# Minibinder variants against a hemerythrin-like protein

The target is a hemerythrin-like domain-containing protein from Flavobacteriales.

Target sequence: MELAVEIPQTKLAHLTYSVGLNLNEACVRHHKTLFFCWNIRAGIDKGVDLQRIVDYVNWYGQEILFKKFEIEEHFLFTLLDEDHYLVRRALKEHRRLKRLFKIDVKNPMKSLIYIEEELDLHIRFEEKQMFPEFEKNATQKKLKVIKEQFNTLLTNTDWKDQFWL

Starting binder sequence: MKITIKQLKKILKKAAEELDKASTREEKLKVFTKFVDSLKAKGVKFDVEALFATFALLSEGGDDLIDEFSDEQLKEIEEIGKEINK

This is the structural model for those sequences.
Amino acid sequence: MELAVEIPQTKLAHLTYSVGLNLNEACVRHHKTLFFCWNIRAGIDKGVDLQRIVDYVNWYGQEILFKKFEIEEHFLFTLLDEDHYLVRRALKEHRRLKRLFKIDVKNPMKSLIYIEEELDLHIRFEEKQMFPEFEKNATQKKLKVIKEQFNTLLTNTDWKDQFWL
Amino acid sequence: MKITIKQLKKILKKAAEELDKASTREEKLKVFTKFVDSLKAKGVKFDVEALFATFALLSEGGDDLIDEFSDEQLKEIEEIGKEINK
């Protein structure tokens, strides 16, 4: 059984760049978050014990996602006015996602489905609408600082229970 | 199990064709899951996150992106596969 091994960031970044994707390196590579969403769906489709999926979701929120939200809110969202419609939407979606991560003990399946669907939509909103506008409003010096902050995000991808395999 | 660059290109083109037939996100995720399961059944070791990143690229550009890969890019994908097989 193959364990998911983190590909060195240099090789993955080179591959995504080389095939012409417009990935914004100032932001956390979104494939990791979209992969998290797929892991939830795969676990549900395979019928694994939902508690295994819940444990993974709790870990991902605490160790990765909410830290990403803090970096965005502190360093990225300040590139635009507080009242800017993209900032308001992003903050609303962050609050919604944080509520969803408080998984409903009585119906964890519903929480898990909302999490993976709404997080996927949020990441695509960031890629397609939010980050391009933020880049237009930032100096190269500010963009470099933001990229460095995202690069400090935990690379702890060693979740041991790879139930999606 | 080793695969050649030519075999990898064929596999990626077939995956792109299946992704083009999938109309919903749920269908696209199932295409990826079936591909993962197929590799597991053949005893191929792979990095599932790297493979997912490749599928995300394919779902954006279809199979025409594969023809634009240079031999060097294909070797990097092959190297990922070799790491998976260790």

All structures and outcomes here are computed predictions, not experimental measurements.

Round 1. The binder edits are Phe32 to Val and Glu79 to Gln. Phe32, in helix 3, rests against target Trp38, while Glu79, in helix 5, has no consistent target contact. The pair is likely a large setback, and the starting design remains the incumbent. No reliable binding pose emerges. Valine may be too small to cover the tryptophan ring, though the edits are not separated.

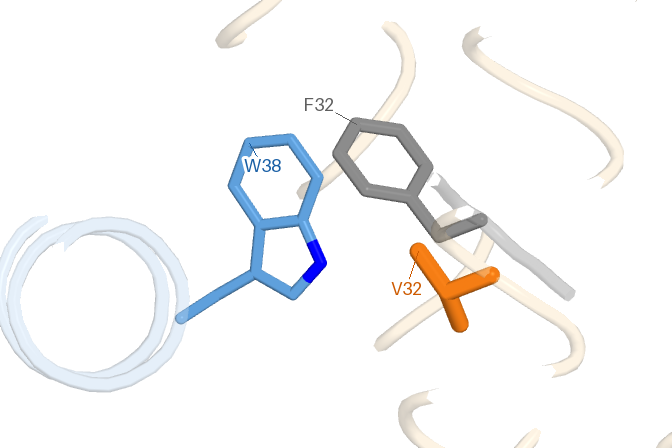
Phe32 to Val beside target Trp38, with the old side chain gray, the new one orange and the target blue. Dashes in these pictures mark polar contacts in a single prediction; a bond that most other predictions lack is treated as absent in the text.

Round 2. Arg25 to Lys comes with Phe32 to Ile, both in helix 3. Arg25 forms salt bridges with target Glu116 and Asp120 and a hydrogen bond to the former's backbone; Phe32 meets target Trp38. Once these edits are introduced, the binder is predicted to bind far more weakly. Its placement is uncertain. Again losing the ring at position 32 is a plausible cause, but the lysine may contribute.

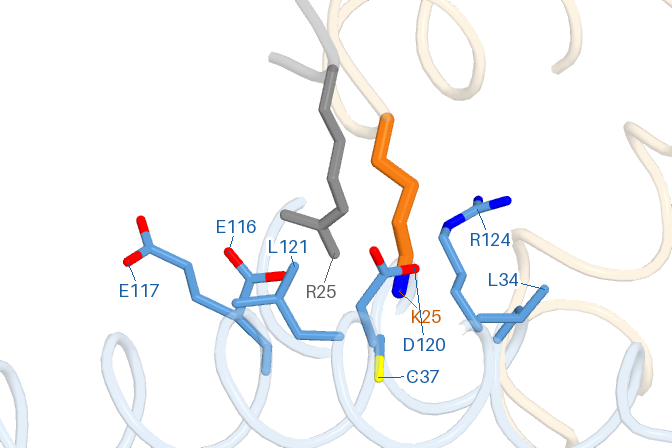
Arg25 to Lys, overlaid on the earlier pose, near target Glu116, Glu117 and Asp120.

Round 3. Phe32 to Tyr, alone, adds a hydroxyl to the ring that contacts target Trp38. Relative to the incumbent, this makes a poorer predicted binder. The complex cannot be modelled with confidence. An aromatic ring is apparently not enough, perhaps because the site has no room or partner for a polar tip.

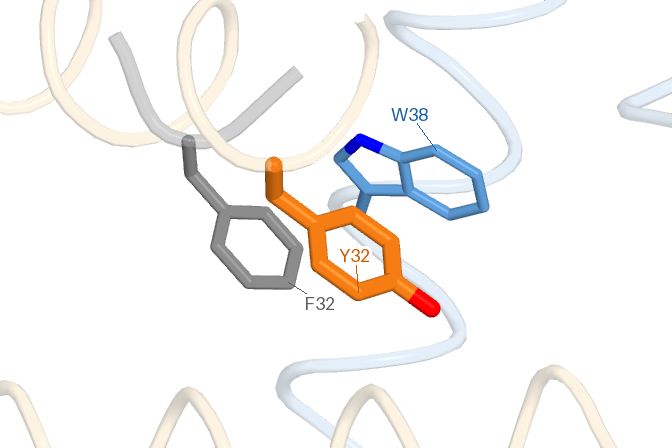
Phe32 to Tyr beside target Trp38.

Round 4. Arg25 to Lys is now paired with Gln73 to Asn. Arg25 engages target Glu116 and Asp120, and Gln73, in helix 5, grazes target Ser18. My read on the pair: probably a loss in predicted affinity. There is no dependable pose to inspect. Both edits preserve charge while shortening reach, and which one matters is unresolved.

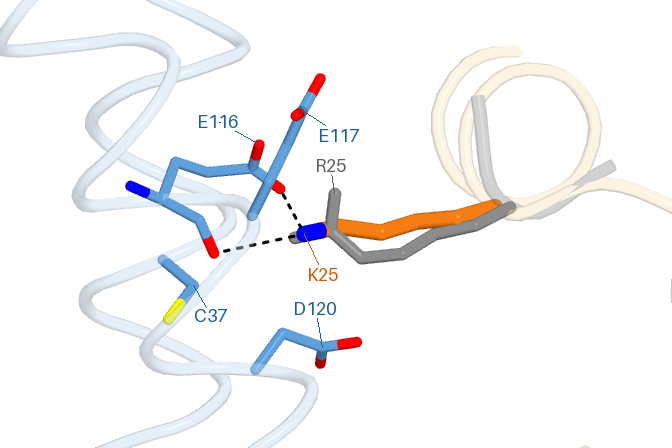
Arg25 to Lys near target Cys37, Glu116, Glu117 and Asp120.

Round 5. The edits are Phe52 to Tyr and Leu65 to Ala. Phe52, in helix 4, nestles among target Leu34, Phe35 and Trp38, while the loop residue Leu65 brushes target Val19. The combination is likely a setback. It yields no convincing pose. A hydroxyl could be costly in so hydrophobic a patch, although trimming the leucine may also matter.

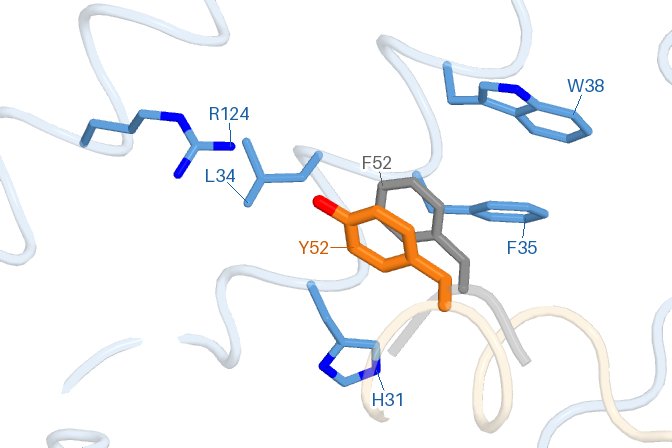
Phe52 to Tyr, overlaid on the earlier pose, among target Leu34, Phe35 and Trp38.

Round 6. Helix 3 takes Glu26 to Arg and Lys40 to Leu. Glu26 only just reaches target Arg41. Lys40 lies against target Leu165 and hydrogen-bonds to its backbone, but sits near the positive charge of target Lys46. With both edits in, the design becomes a tighter predicted binder and the new incumbent. Leu40 keeps the side-chain contact with target Leu165, and Arg26 lies along target Arg41 despite their like charges. The pose shifts, separating binder Arg25 from target Arg41 and binder Leu57 from target Thr16. Relief of repulsion at position 40 may help, but neither edit can be credited alone.

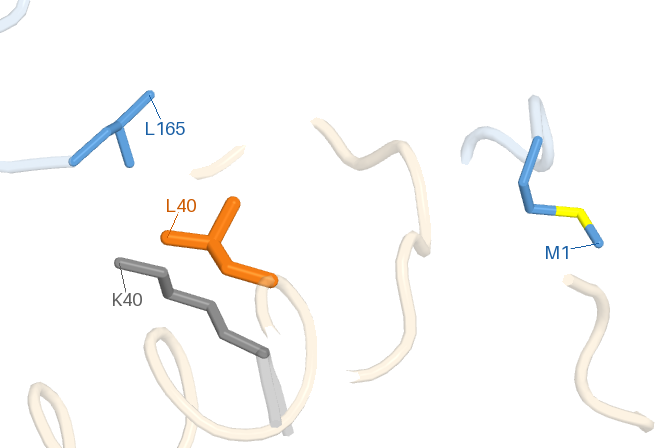
Lys40 to Leu with target Met1 and Leu165.

Round 7. Helix 4 takes Phe52 to Leu and Glu60 to Lys. Phe52 contacts target Leu34, Phe35 and Trp38, and Glu60 forms a salt bridge with target Arg124. Against the incumbent, the variant is modelled as a far poorer binder. Its contacts cannot be assigned reliably. Leucine presumably fills the hydrophobic patch less well, and lysine would turn attraction into repulsion; either could be responsible.

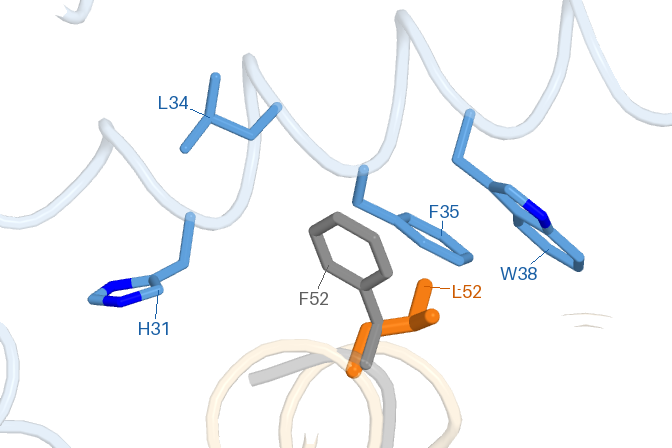
Phe52 to Leu, overlaid on the earlier pose, among target His31, Leu34, Phe35 and Trp38.

Round 8. Leu8 to Met accompanies Ala56 to Leu. Leu8, in helix 1, makes no lasting target contact, and Ala56, in helix 4, skims target His31. My read here: probably a gain in predicted affinity, and both edits carry forward. In an adjusted pose, Leu56 presses against target His31 and Leu34, while Met8 stays off the interface. The larger side chain at 56 plausibly fills space that alanine leaves empty, though an indirect effect of Met8 is not excluded.

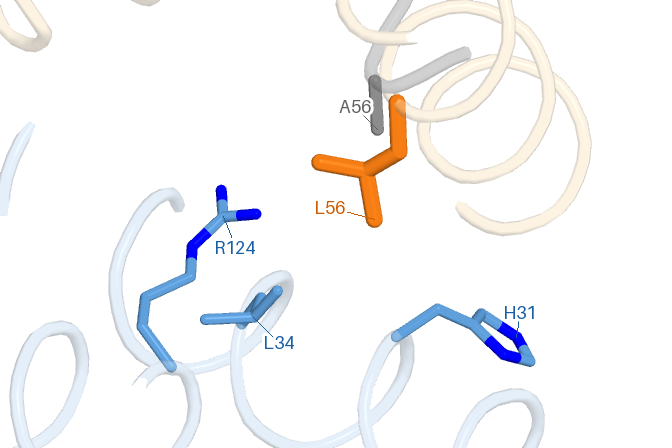
Ala56 to Leu with target His31, Leu34 and Arg124.

Round 9. The edits are Arg26 to Asn and Val44 to Ile. In the incumbent, Arg26 leans on target Arg41 and also forms a salt bridge with target Glu117. Val44, in a loop, grazes target Leu3. The pair is likely a wash, so the incumbent stays. The pose moves, Asn26 scarcely reaches target Arg41, and Ile44 has no regular partner. Losing an attraction and a repulsion together may roughly cancel.

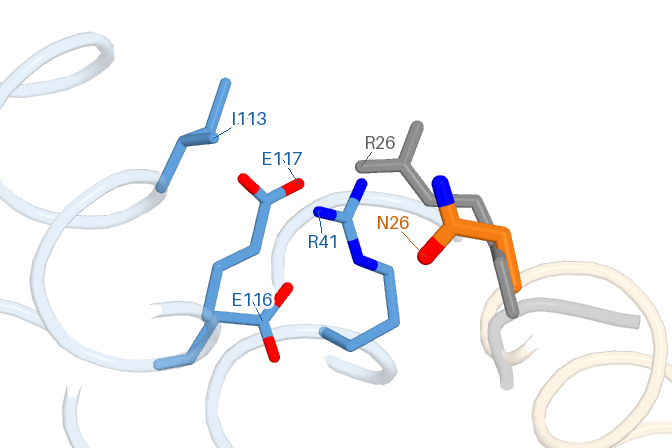
Arg26 to Asn near target Arg41, Ile113, Glu116 and Glu117.

Round 10. Val36 to Asp comes with Ala50 to Tyr. Val36, in helix 3, lightly touches target Trp38 and Leu165, while Ala50, in helix 4, has no stable contact. Once these are introduced, the binder is expected to be much weaker. No trustworthy pose results. A charge beside hydrophobic residues and a bulky ring in place of a methyl group are both plausible causes.

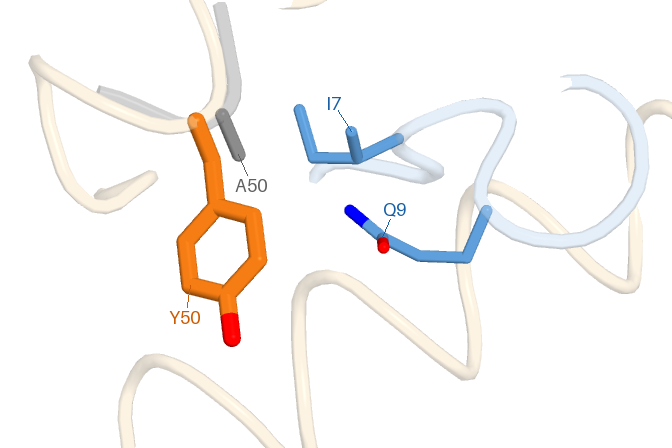
Ala50 to Tyr, overlaid on the earlier pose, near target Ile7 and Gln9.

Round 11. Asp67 to Val changes a residue in strand 2 that has no persistent target contact. Relative to the incumbent, this single edit makes a far better predicted binder, and it is kept. Val67 settles against target Ala13 and Leu15, and in the shifted pose binder Gln73 reaches target Lys11. This nonpolar stretch of target loop probably accepts valine more readily than a carboxylate, which would have to shed water to approach.

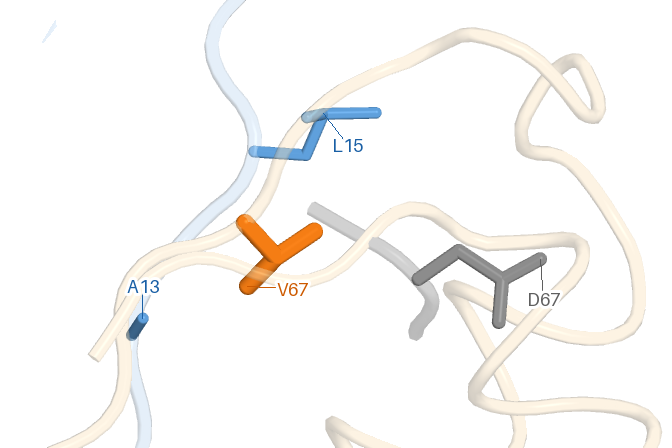
Asp67 to Val beside target Ala13 and Leu15, with the old binder overlaid on the new pose.

Round 12. The edits are Arg26 to Lys and Gln73 to Glu. Arg26 contacts target Arg41 and Glu117, while Gln73 rests on target Lys11 and hydrogen-bonds to its backbone. My read on these: probably no real difference in predicted affinity, and neither is kept. As the pose shifts, Lys26 retains the salt bridge to target Glu117 and stays near target Arg41, and Glu73 moves to target His14. One preserved charge and one exchanged contact may explain the tie.

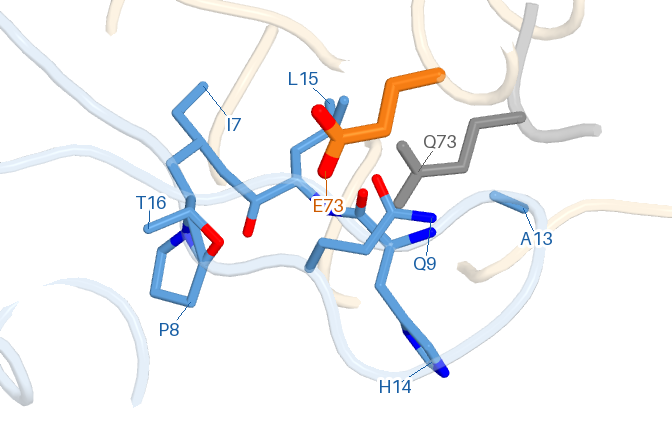
Gln73 to Glu near target Ala13, His14, Leu15 and Thr16.

Round 13. Leu29 to His alters a helix 3 residue that lies across target Trp38 and Arg41. The edit is likely a wash, leaving the incumbent in place. His29 keeps only the tryptophan contact. The binder shifts, its Val36 leaving target Trp38 and its Gln73 leaving target Lys11. The contacts do not explain why these losses cost so little.

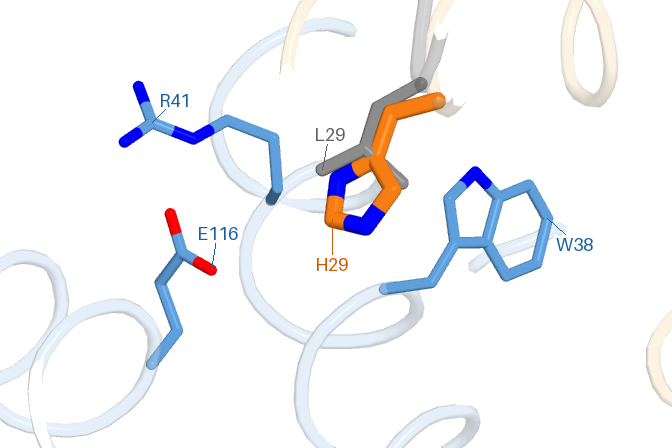
Leu29 to His with target Trp38, Arg41 and Glu116.

Round 14. Arg25 to Asp reverses the charge that pairs with target Glu116 and Asp120. With this edit in, the binder is predicted to be neither tighter nor weaker, and the incumbent stands. Asp25 forms salt bridges with target Arg124 and Lys128 instead. In the altered pose, binder Leu29, Asp37 and Gln73 lose their contacts with target Trp38, Lys46 and Lys11, respectively. The new pairings may compensate, since the target offers both charges nearby. Arginine is evidently not essential here, which cautions against blaming the earlier lysine results on lost salt bridges.

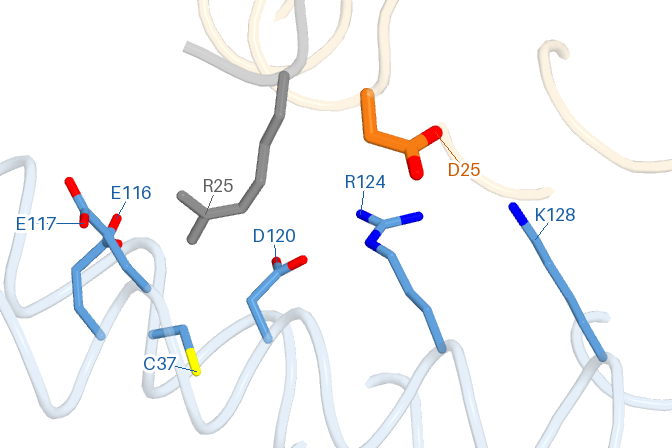
Arg25 to Asp near target Glu116, Asp120, Arg124 and Lys128.

Round 15. Leu29 to Phe comes with Gly61 to Ala. Leu29 touches target Trp38 and Arg41, and the loop residue Gly61 has no regular target contact. Compared with the incumbent, the variant is an equivalent predicted binder and is not kept. Phe29 holds both contacts and adds target Cys37, while a shift in pose takes binder Gln73 off target Lys11. Position 29 seems to tolerate varied side chains without rewarding extra bulk.

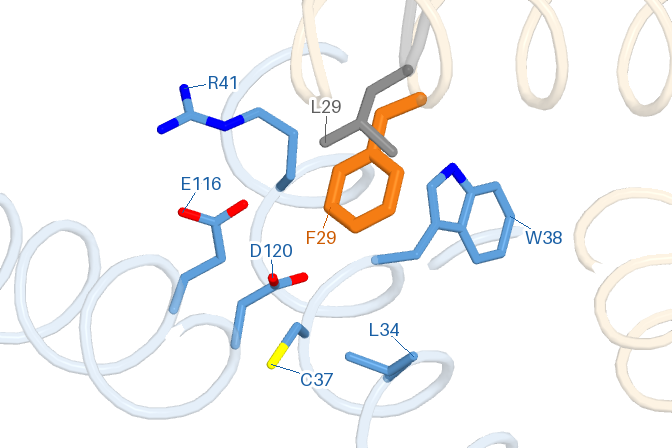
Leu29 to Phe with target Leu34, Cys37, Trp38 and Arg41.

The best design overall is the incumbent from round 11, carrying Leu8 to Met, Glu26 to Arg, Lys40 to Leu, Ala56 to Leu and Asp67 to Val. It is predicted to bind far better than the start, with a confidently modelled interface.

Final binder sequence: MKITIKQMKKILKKAAEELDKASTRREKLKVFTKFVDSLLAKGVKFDVEALFATFLLLSEGGDDLIVEFSDEQLKEIEEIGKEINK

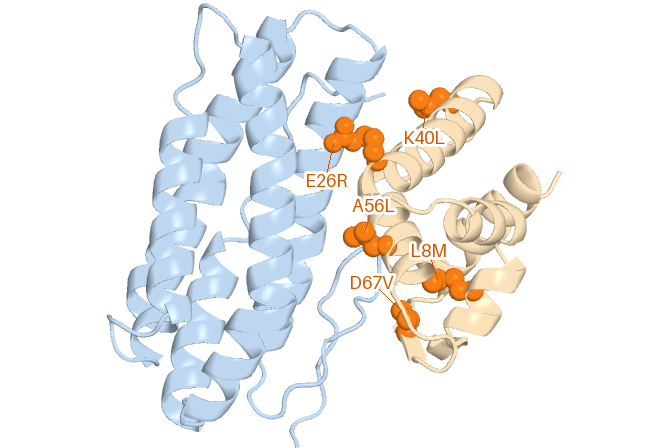
The final complex, with the target pale blue, the binder pale orange and side chains that differ from the start as orange spheres.

The predictions favor a hydrophobic center in which binder helices 3 and 4 cover target Leu34, Phe35 and Trp38. Phenylalanine is preferred at binder positions 32 and 52, although only position 32 is tested alone. A small hydrophobic side chain at 67, facing target Ala13 and Leu15, gives the clearest predicted gain. Leucines at 40 and 56, against target Leu165 and His31 respectively, also appear favorable, though each arrives with a second edit.

Around that center, the modelled binder pairs its Asp37, Glu49 and Glu60 with target Lys46, Lys32 and Arg124. Binder positions 25, 26, 29 and 73 accept some alternatives without benefit. The predictions argue against tyrosine at 32 and aspartate at 67. Less certainly, because the evidence comes from paired edits, they disfavor aliphatic residues at 32, leucine or tyrosine at 52, lysine at 25 or 60, aspartate at 36 and a bulky ring at 50.